# Designing a nanobody against a Nonomuraea anti-sigma regulatory factor

The target is an anti-sigma regulatory factor (Ser/Thr protein kinase) from Nonomuraea, or possibly one domain of it: MKTLRFRLPDLPQVRQFVEEGARGAGMPEEAIADFVIAVNEVATNAVTHGTTDGQVRLWPDGDEIVVEVHDNGIWKPGPMPGSVGGMGLWVARMLALDLSLRVGDHGSTVVMRFQGKG

The starting binder is a 126-residue nanobody: EVQLLESGGGLVQAGDSLRLSCAASGRTSSLLVMGWFRQAPGKEREFVAAITWSGRATYYADSVKGRFTISRDNAKNTVYLQMNSLKPEDTAIYYCAANDEFYGISSWTAEDVDYWGQGTQVTVSS

Predicted structure:
Amino acid sequence: MKTLRFRLPDLPQVRQFVEEGARGAGMPEEAIADFVIAVNEVATNAVTHGTTDGQVRLWPDGDEIVVEVHDNGIWKPGPMPGSVGGMGLWVARMLALDLSLRVGDHGSTVVMRFQGKG
Amino acid sequence: EVQLLESGGGLVQAGDSLRLSCAASGRTSSLLVMGWFRQAPGKEREFVAAITWSGRATYYADSVKGRFTISRDNAKNTVYLQMNSLKPEDTAIYYCAANDEFYGISSWTAEDVDYWGQGTQVTVSS
């Protein structure tokens, strides 16, 4: 499975979904914990800041794993550093190889890359 | 199970530095996050700093950012809190904390903690 739609109570299922996807794509067990933490931060942000719906997609790209988290909020603020609820992206930025954010008329999308097969 | 053993607390003067240590033992391979909370007299336990078990990500409370540094040594079972420029407001019991079931490092609260240390007193006199 490559795509999962979710709401706030579904965060445990999001974590299981990306854990299984990372394992299936060959990510080493020692890296999976950081991967799941990063996705949890971004997914929580997607469903707690002005929107109730999120979507997560996961696929391999060469030796990397790409994960994309989309929310349907249209004017929702982007990531904000600094506070305890600092919108989750600070931790994800430190864990991912790359993190990009796109904000558009139909919501926002965070795309992250992680080392997959070692 | 996981056991946490803190050390390094004490009495210092304002402006001084102090380093706390927390050694984790037991089944540490499942840990996700370690960190520190503190409790001043008459107040609730509040978050201070966290580090992922891998050591690659850290997060700090606004009140300590820039003054405190959380780090992990190469042994991977010990976490340090370097506390610089200490203020009387930093006086508290400092507790080491760890999780193996909670993933929200930037939203970590005392209710989410899986394992606590015994606490070590830090007193900063003016």

Numbering runs sequentially along each chain and follows no antibody scheme. All structures and effects on binding described here come from computational prediction, not laboratory measurement.

The site is mostly helical. The target offers nonpolar side chains at V36, I37, W90, V91, M94 and L95, with charges at R15, D34 and E41.

In the starting binder's CDR2, S54 and R56 pair with target D34, A57 rests against M94 and L95, and Y59 lies against W90 and V91. Binder T58 makes a backbone hydrogen bond to W90. In CDR3, Y103 covers target R15, V36, I37 and N40, while I105 and S106 hydrogen-bond to target E41.

## N99→D and W108→F

The first design combines N99→D and W108→F, and its predicted binding is far weaker than that of the start. Neither CDR3 residue has a steady target contact beforehand, yet the variant cannot be placed reliably. The contacts do not explain this, and neither change can be blamed alone. Both are dropped.

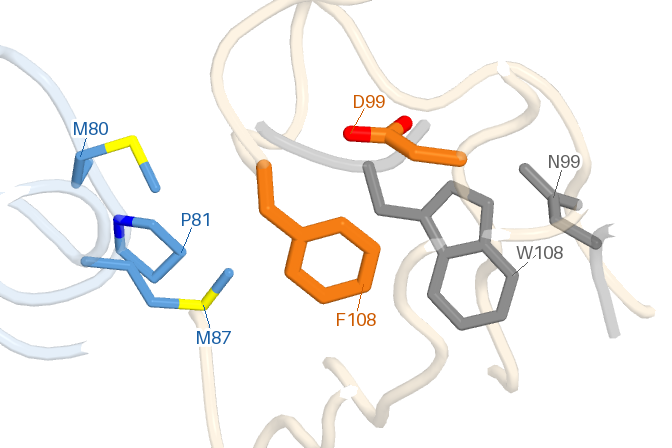
N99→D and W108→F are shown with target M80, P81 and M87, with old side chains gray, new ones orange and target residues blue. Each close-up shows one of several predicted models, with close polar atoms joined by dashes; the text follows the consensus of the predictions, so the two can differ.

## T52→S

In the modelled complex, the T52→S design binds far less favorably than the start. This CDR2 threonine only grazes target D34, I37 and L95, but serine leaves no dependable binding position. The missing methyl group may help fill the interface or shape the loop. T52 stays.

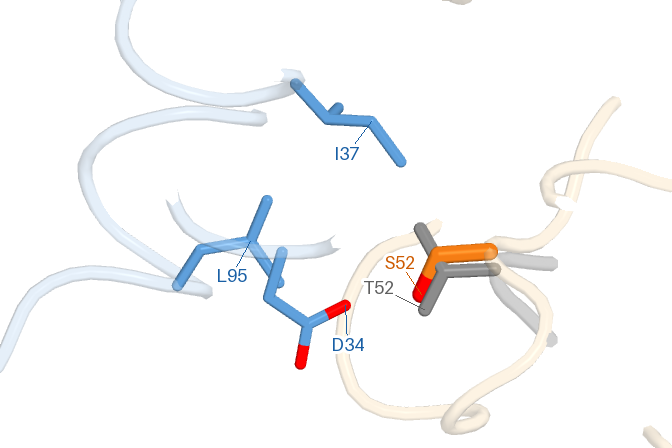
T52→S is shown with target D34, I37 and L95.

## G104→Q

Changing G104→Q in CDR3 helps predicted binding. Glycine only brushes target N40 and E41. Glutamine lies against E41 and T44 and hydrogen-bonds to N45 and the E41 backbone, so it probably satisfies polar groups that glycine cannot reach.

Its neighbors also rearrange: binder F102 takes over from Y103 against target R15, V36 and I37. This becomes the best design so far.

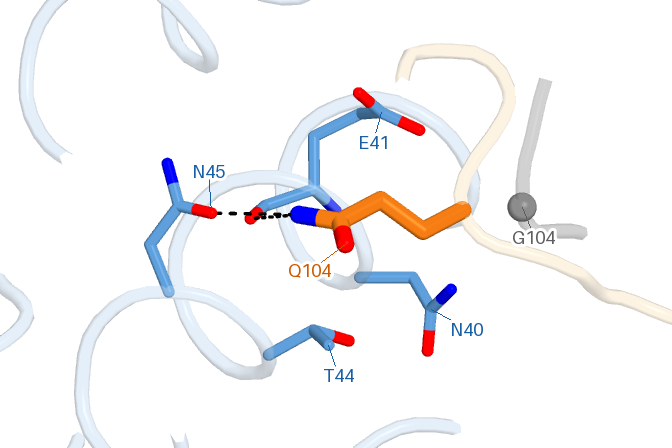
G104→Q is shown with target N40, E41, T44 and N45.

## L32→V

L32→V in CDR1 brings a loss of predicted affinity. Leucine lightly touches target A33 and I37, whereas the shorter valine reaches only I37. Binder T52 gains packing against I37, apparently without compensating. Such faint contacts explain the loss only in part, and L32 stays.

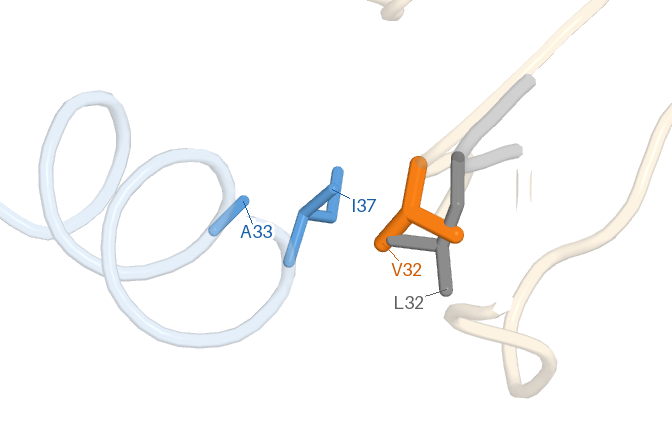
L32→V is shown with target A33 and I37.

## F102→V

Next comes F102→V, whose computed binding is weaker than that of the best design so far. The phenyl ring spans target R15, V36 and I37, while valine holds no steady contact. Valine seems too small to cover this patch well, so the change is dropped.

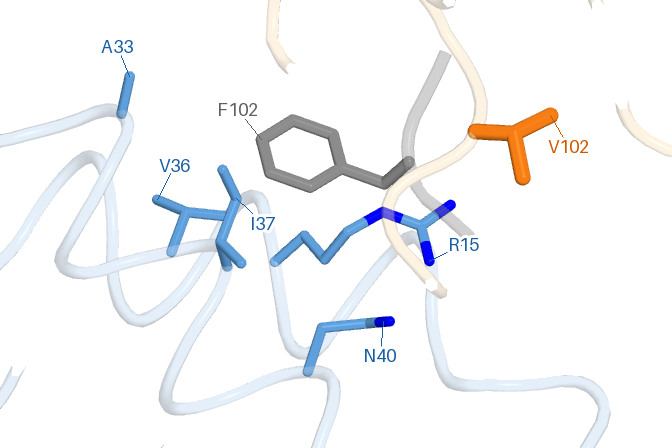
F102→V is shown with target R15, A33, V36, I37 and N40.

## R56→S

The R56→S design is modelled to bind far less favorably than the best design so far. This CDR2 arginine forms a salt bridge with target D34, and with serine no credible complex emerges. A short, neutral side chain presumably cannot replace the charge pairing. R56 stays.

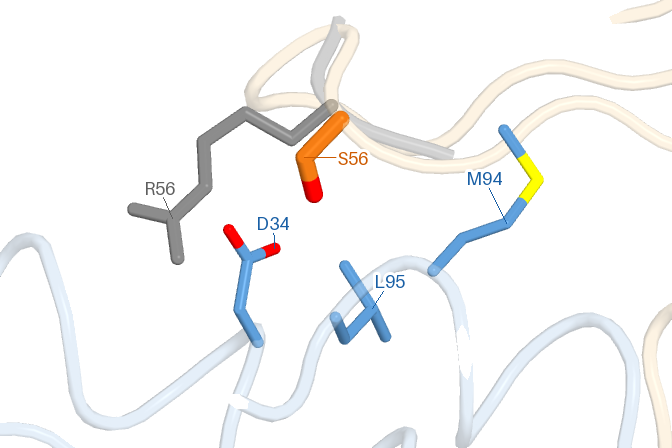
R56→S is laid onto the earlier design's pose, with target D34, M94 and L95.

## S106→Y

S106→Y hurts predicted binding badly. Serine hydrogen-bonds to target E41 through both backbone and side chain, while the tyrosine variant has no reliable placement. The large ring probably cannot fit where the small hydroxyl meets E41. The change is discarded.

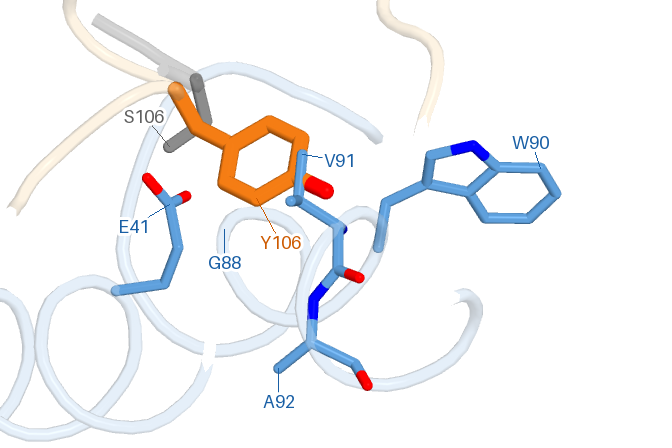
S106→Y is laid onto the earlier design's pose, with target E41, G88, W90, V91 and A92.

## A57→V and F102→L

Together, A57→V and F102→L give a large loss of predicted affinity. Beforehand, alanine sits against target M94 and L95, and phenylalanine against R15, V36 and I37. Afterward, the binder's position is uncertain. Crowding in CDR2 and loss of the CDR3 ring are both plausible causes, and this design cannot separate them. Neither change is kept.

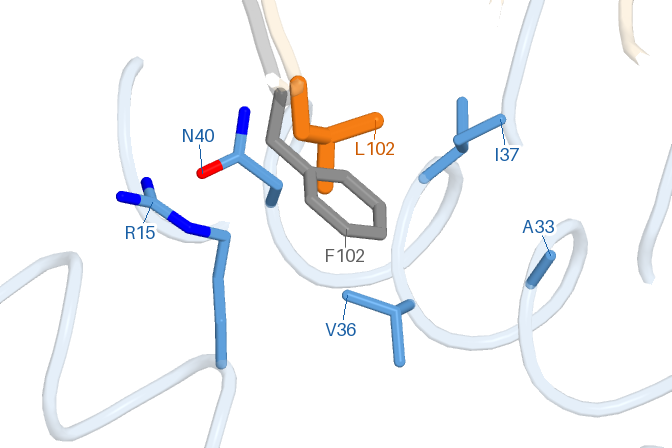
F102→L is shown with target R15, A33, V36, I37 and N40.

## S54→D

For S54→D, expected binding is far weaker than that of the best design so far. Serine hydrogen-bonds to target D34, and the aspartate variant yields no trustworthy complex. A likely reason is that a hydrogen-bond donor becomes a negative charge beside another carboxylate. S54 stays.

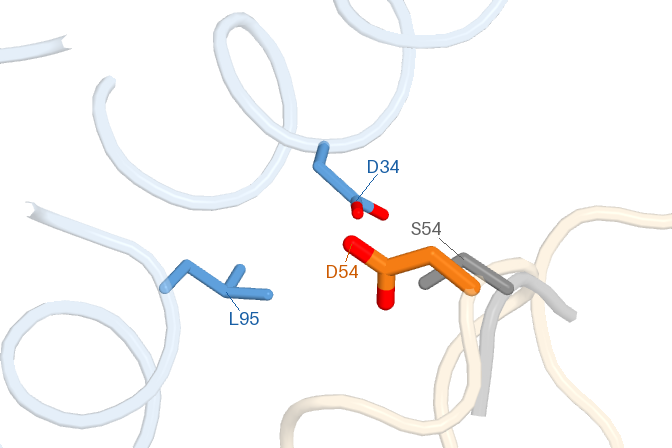
S54→D is laid onto the earlier design's pose, with target D34 and L95.

## S106→G

In the computed complex, S106→G binds far less favorably than the best design so far. Glycine removes the hydroxyl that bonds to target E41, may loosen the loop, and leaves no well-defined placement. Taken with the tyrosine result, this suggests that the position needs a side chain both small and polar. S106 stays.

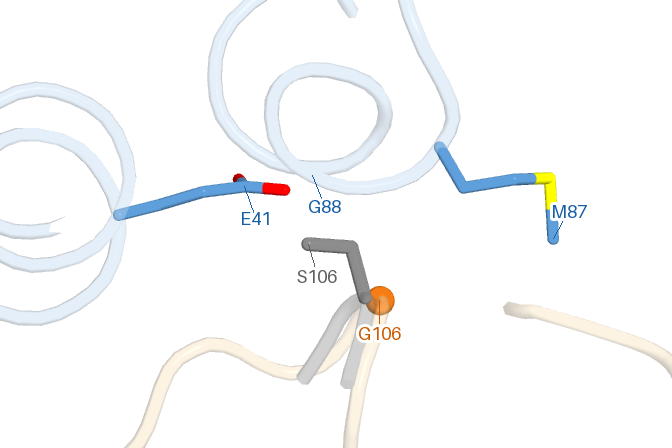
S106→G is shown with target E41, M87 and G88.

## F102→V and Q104→L

Combining F102→V with Q104→L greatly hurts predicted binding. Here valine does touch target R15, I37 and N40, though it loses V36, and binder I105 gains contact with I37. Leucine keeps the packing against target E41 and T44 but lacks glutamine's hydrogen bonds.

Since F102→V alone costs less, those missing bonds probably add to the loss. Both changes are dropped.

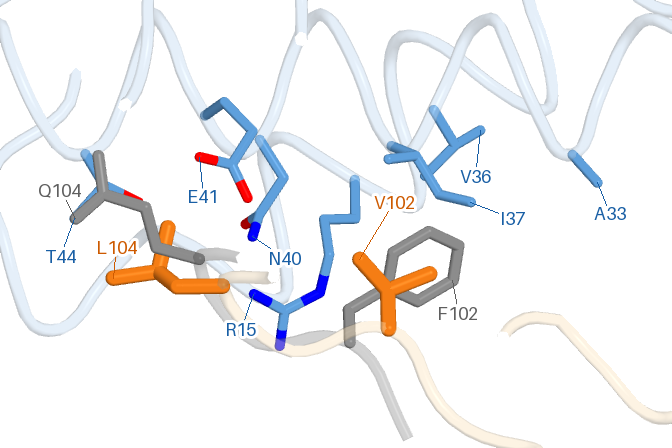
F102→V and Q104→L are shown with target R15, A33, V36, I37, N40, E41 and T44.

## F102→Y

F102→Y brings a gain in predicted affinity. Tyrosine keeps the ring against target R15, V36 and I37, and neighboring binder Y103 gains a backbone hydrogen bond to target N40. The added hydroxyl has no evident partner, so the benefit may come from how the loop settles. The best design so far now carries Y102 and Q104.

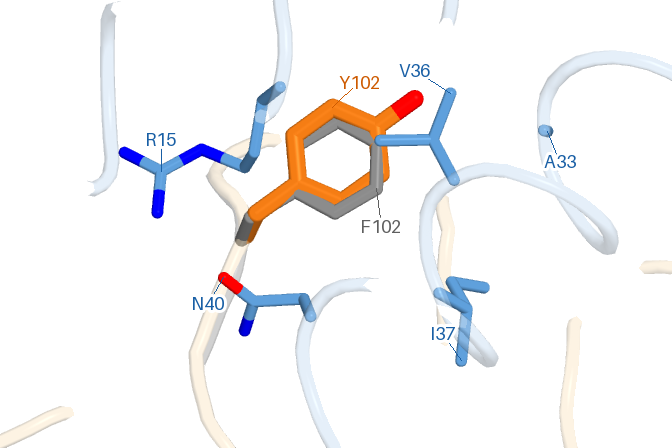
F102→Y is shown with target R15, A33, V36, I37 and N40.

## Y102→E

With Y102→E, modelled binding is far weaker than that of the best design so far. Glutamate could in principle pair with target R15, but no reliable complex forms. The ring it replaces also covers V36 and I37, a nonpolar surface that probably suits a carboxylate poorly. Y102 stays.

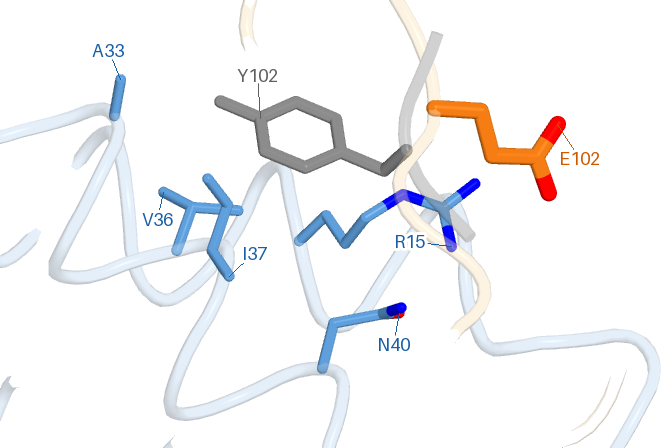
Y102→E is laid onto the earlier design's pose, with target R15, A33, V36, I37 and N40.

## Y103→V and I105→V

The design with Y103→V and I105→V is predicted to bind more favorably than the best design so far. V103 keeps the backbone hydrogen bond to target N40. V105 keeps its own to E41 and still rests against V91. Binder T52 gains packing against target I37.

Backbone bonds need no particular side chain, and the smaller residues may let the binder seat more closely. Neither change can take the credit alone, and both are carried forward.

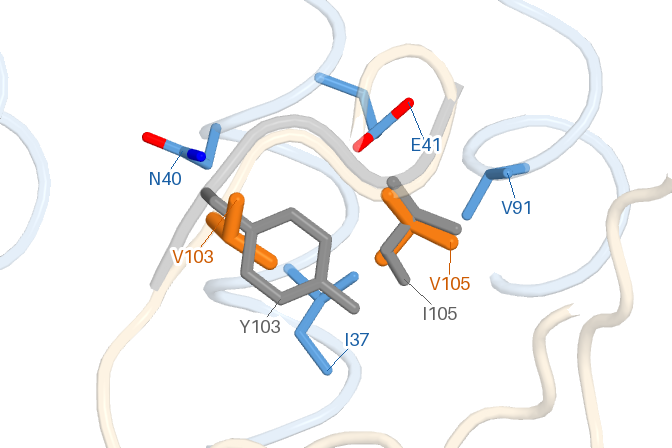
Y103→V and I105→V are shown with target I37, N40, E41 and V91.

## Y102→R

Y102→R sharply hurts computed binding. Arginine still lies against target R15 and V36 and adds a salt bridge to E19, but it loses I37 and brings a positive charge close to R15. Repulsion and the missing ring appear to outweigh the new pairing, so Y102 stays.

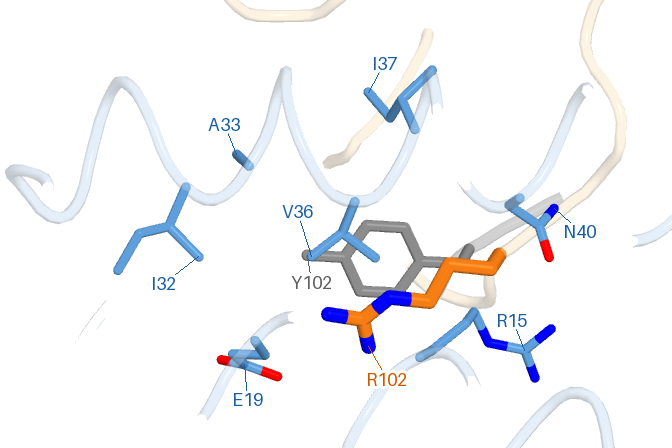
Y102→R is shown with target R15, E19, I32, A33, V36, I37 and N40.

## Q104→T

Q104→T leaves predicted affinity about level with the best design so far. Threonine retains the packing against target E41 and T44, and hydrogen-bonds to N40 and T44 instead of N45 and the E41 backbone. Binder V103 loses its backbone bond to N40. One polar network seems to substitute for another, and without a gain Q104 is retained.

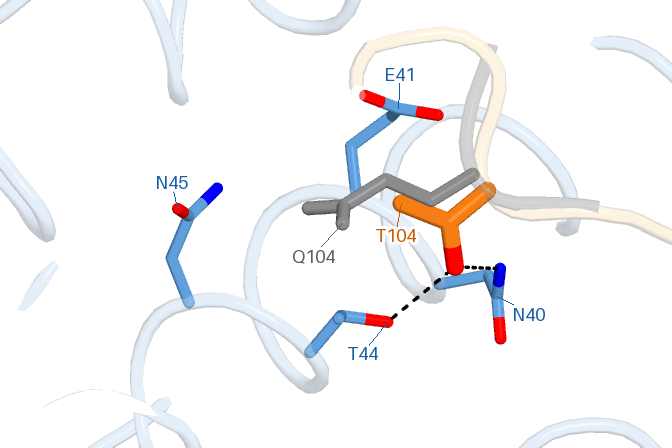
Q104→T is shown with target N40, E41, T44 and N45.

## L32→A and S54→T

This design pairs L32→A with S54→T, and its predicted binding is far weaker than that of the best design so far. Alanine loses the light touch on target A33 and still grazes I37. Threonine keeps the hydrogen bond to target D34 and adds packing against E30 and D34.

These contacts do not account for so large a loss. The L32→V result makes the shorter CDR1 side chain a suspect, but neither change is isolated. Both are dropped.

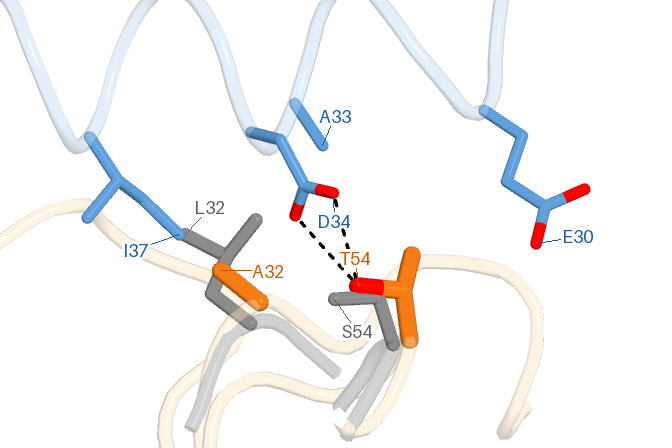
L32→A and S54→T are shown with target E30, A33, D34 and I37.

## The final design

The best design overall carries F102→Y, Y103→V, G104→Q and I105→V, all in CDR3, and is predicted to bind far better than the start, with a confidently modelled interface.

Its sequence is: EVQLLESGGGLVQAGDSLRLSCAASGRTSSLLVMGWFRQAPGKEREFVAAITWSGRATYYADSVKGRFTISRDNAKNTVYLQMNSLKPEDTAIYYCAANDEYVQVSSWTAEDVDYWGQGTQVTVSS

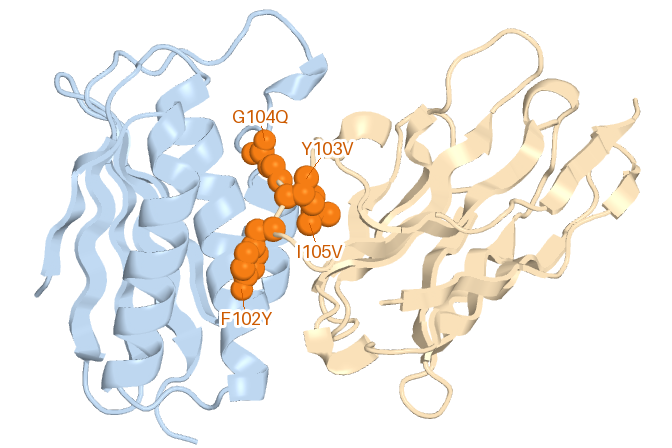
The whole final complex is shown with the target pale blue, the binder pale orange and the side chains that differ from the start as orange spheres.

## What this target wants from a binder

In CDR3, the predictions favor an aromatic ring at binder position 102, preferably tyrosine, over target R15, V36 and I37. They favor a neutral hydrogen-bonding residue at 104, either glutamine or threonine, and serine at 106 to meet target E41. Valines at 103 and 105, tested only together, preserve backbone bonds to target N40 and E41.

In CDR2, the favored design holds target D34 with the S54 hydroxyl and the R56 positive charge. Binder T52, A57 and Y59 cover nonpolar surface at target I37, M94 and L95, and W90 and V91, respectively.

The predictions disfavor either charge or a small valine at 102, an acid at 54, loss of the arginine at 56, and either bulk or glycine at 106. They also argue against trimming binder L32 or T52, however light their contacts look at the start.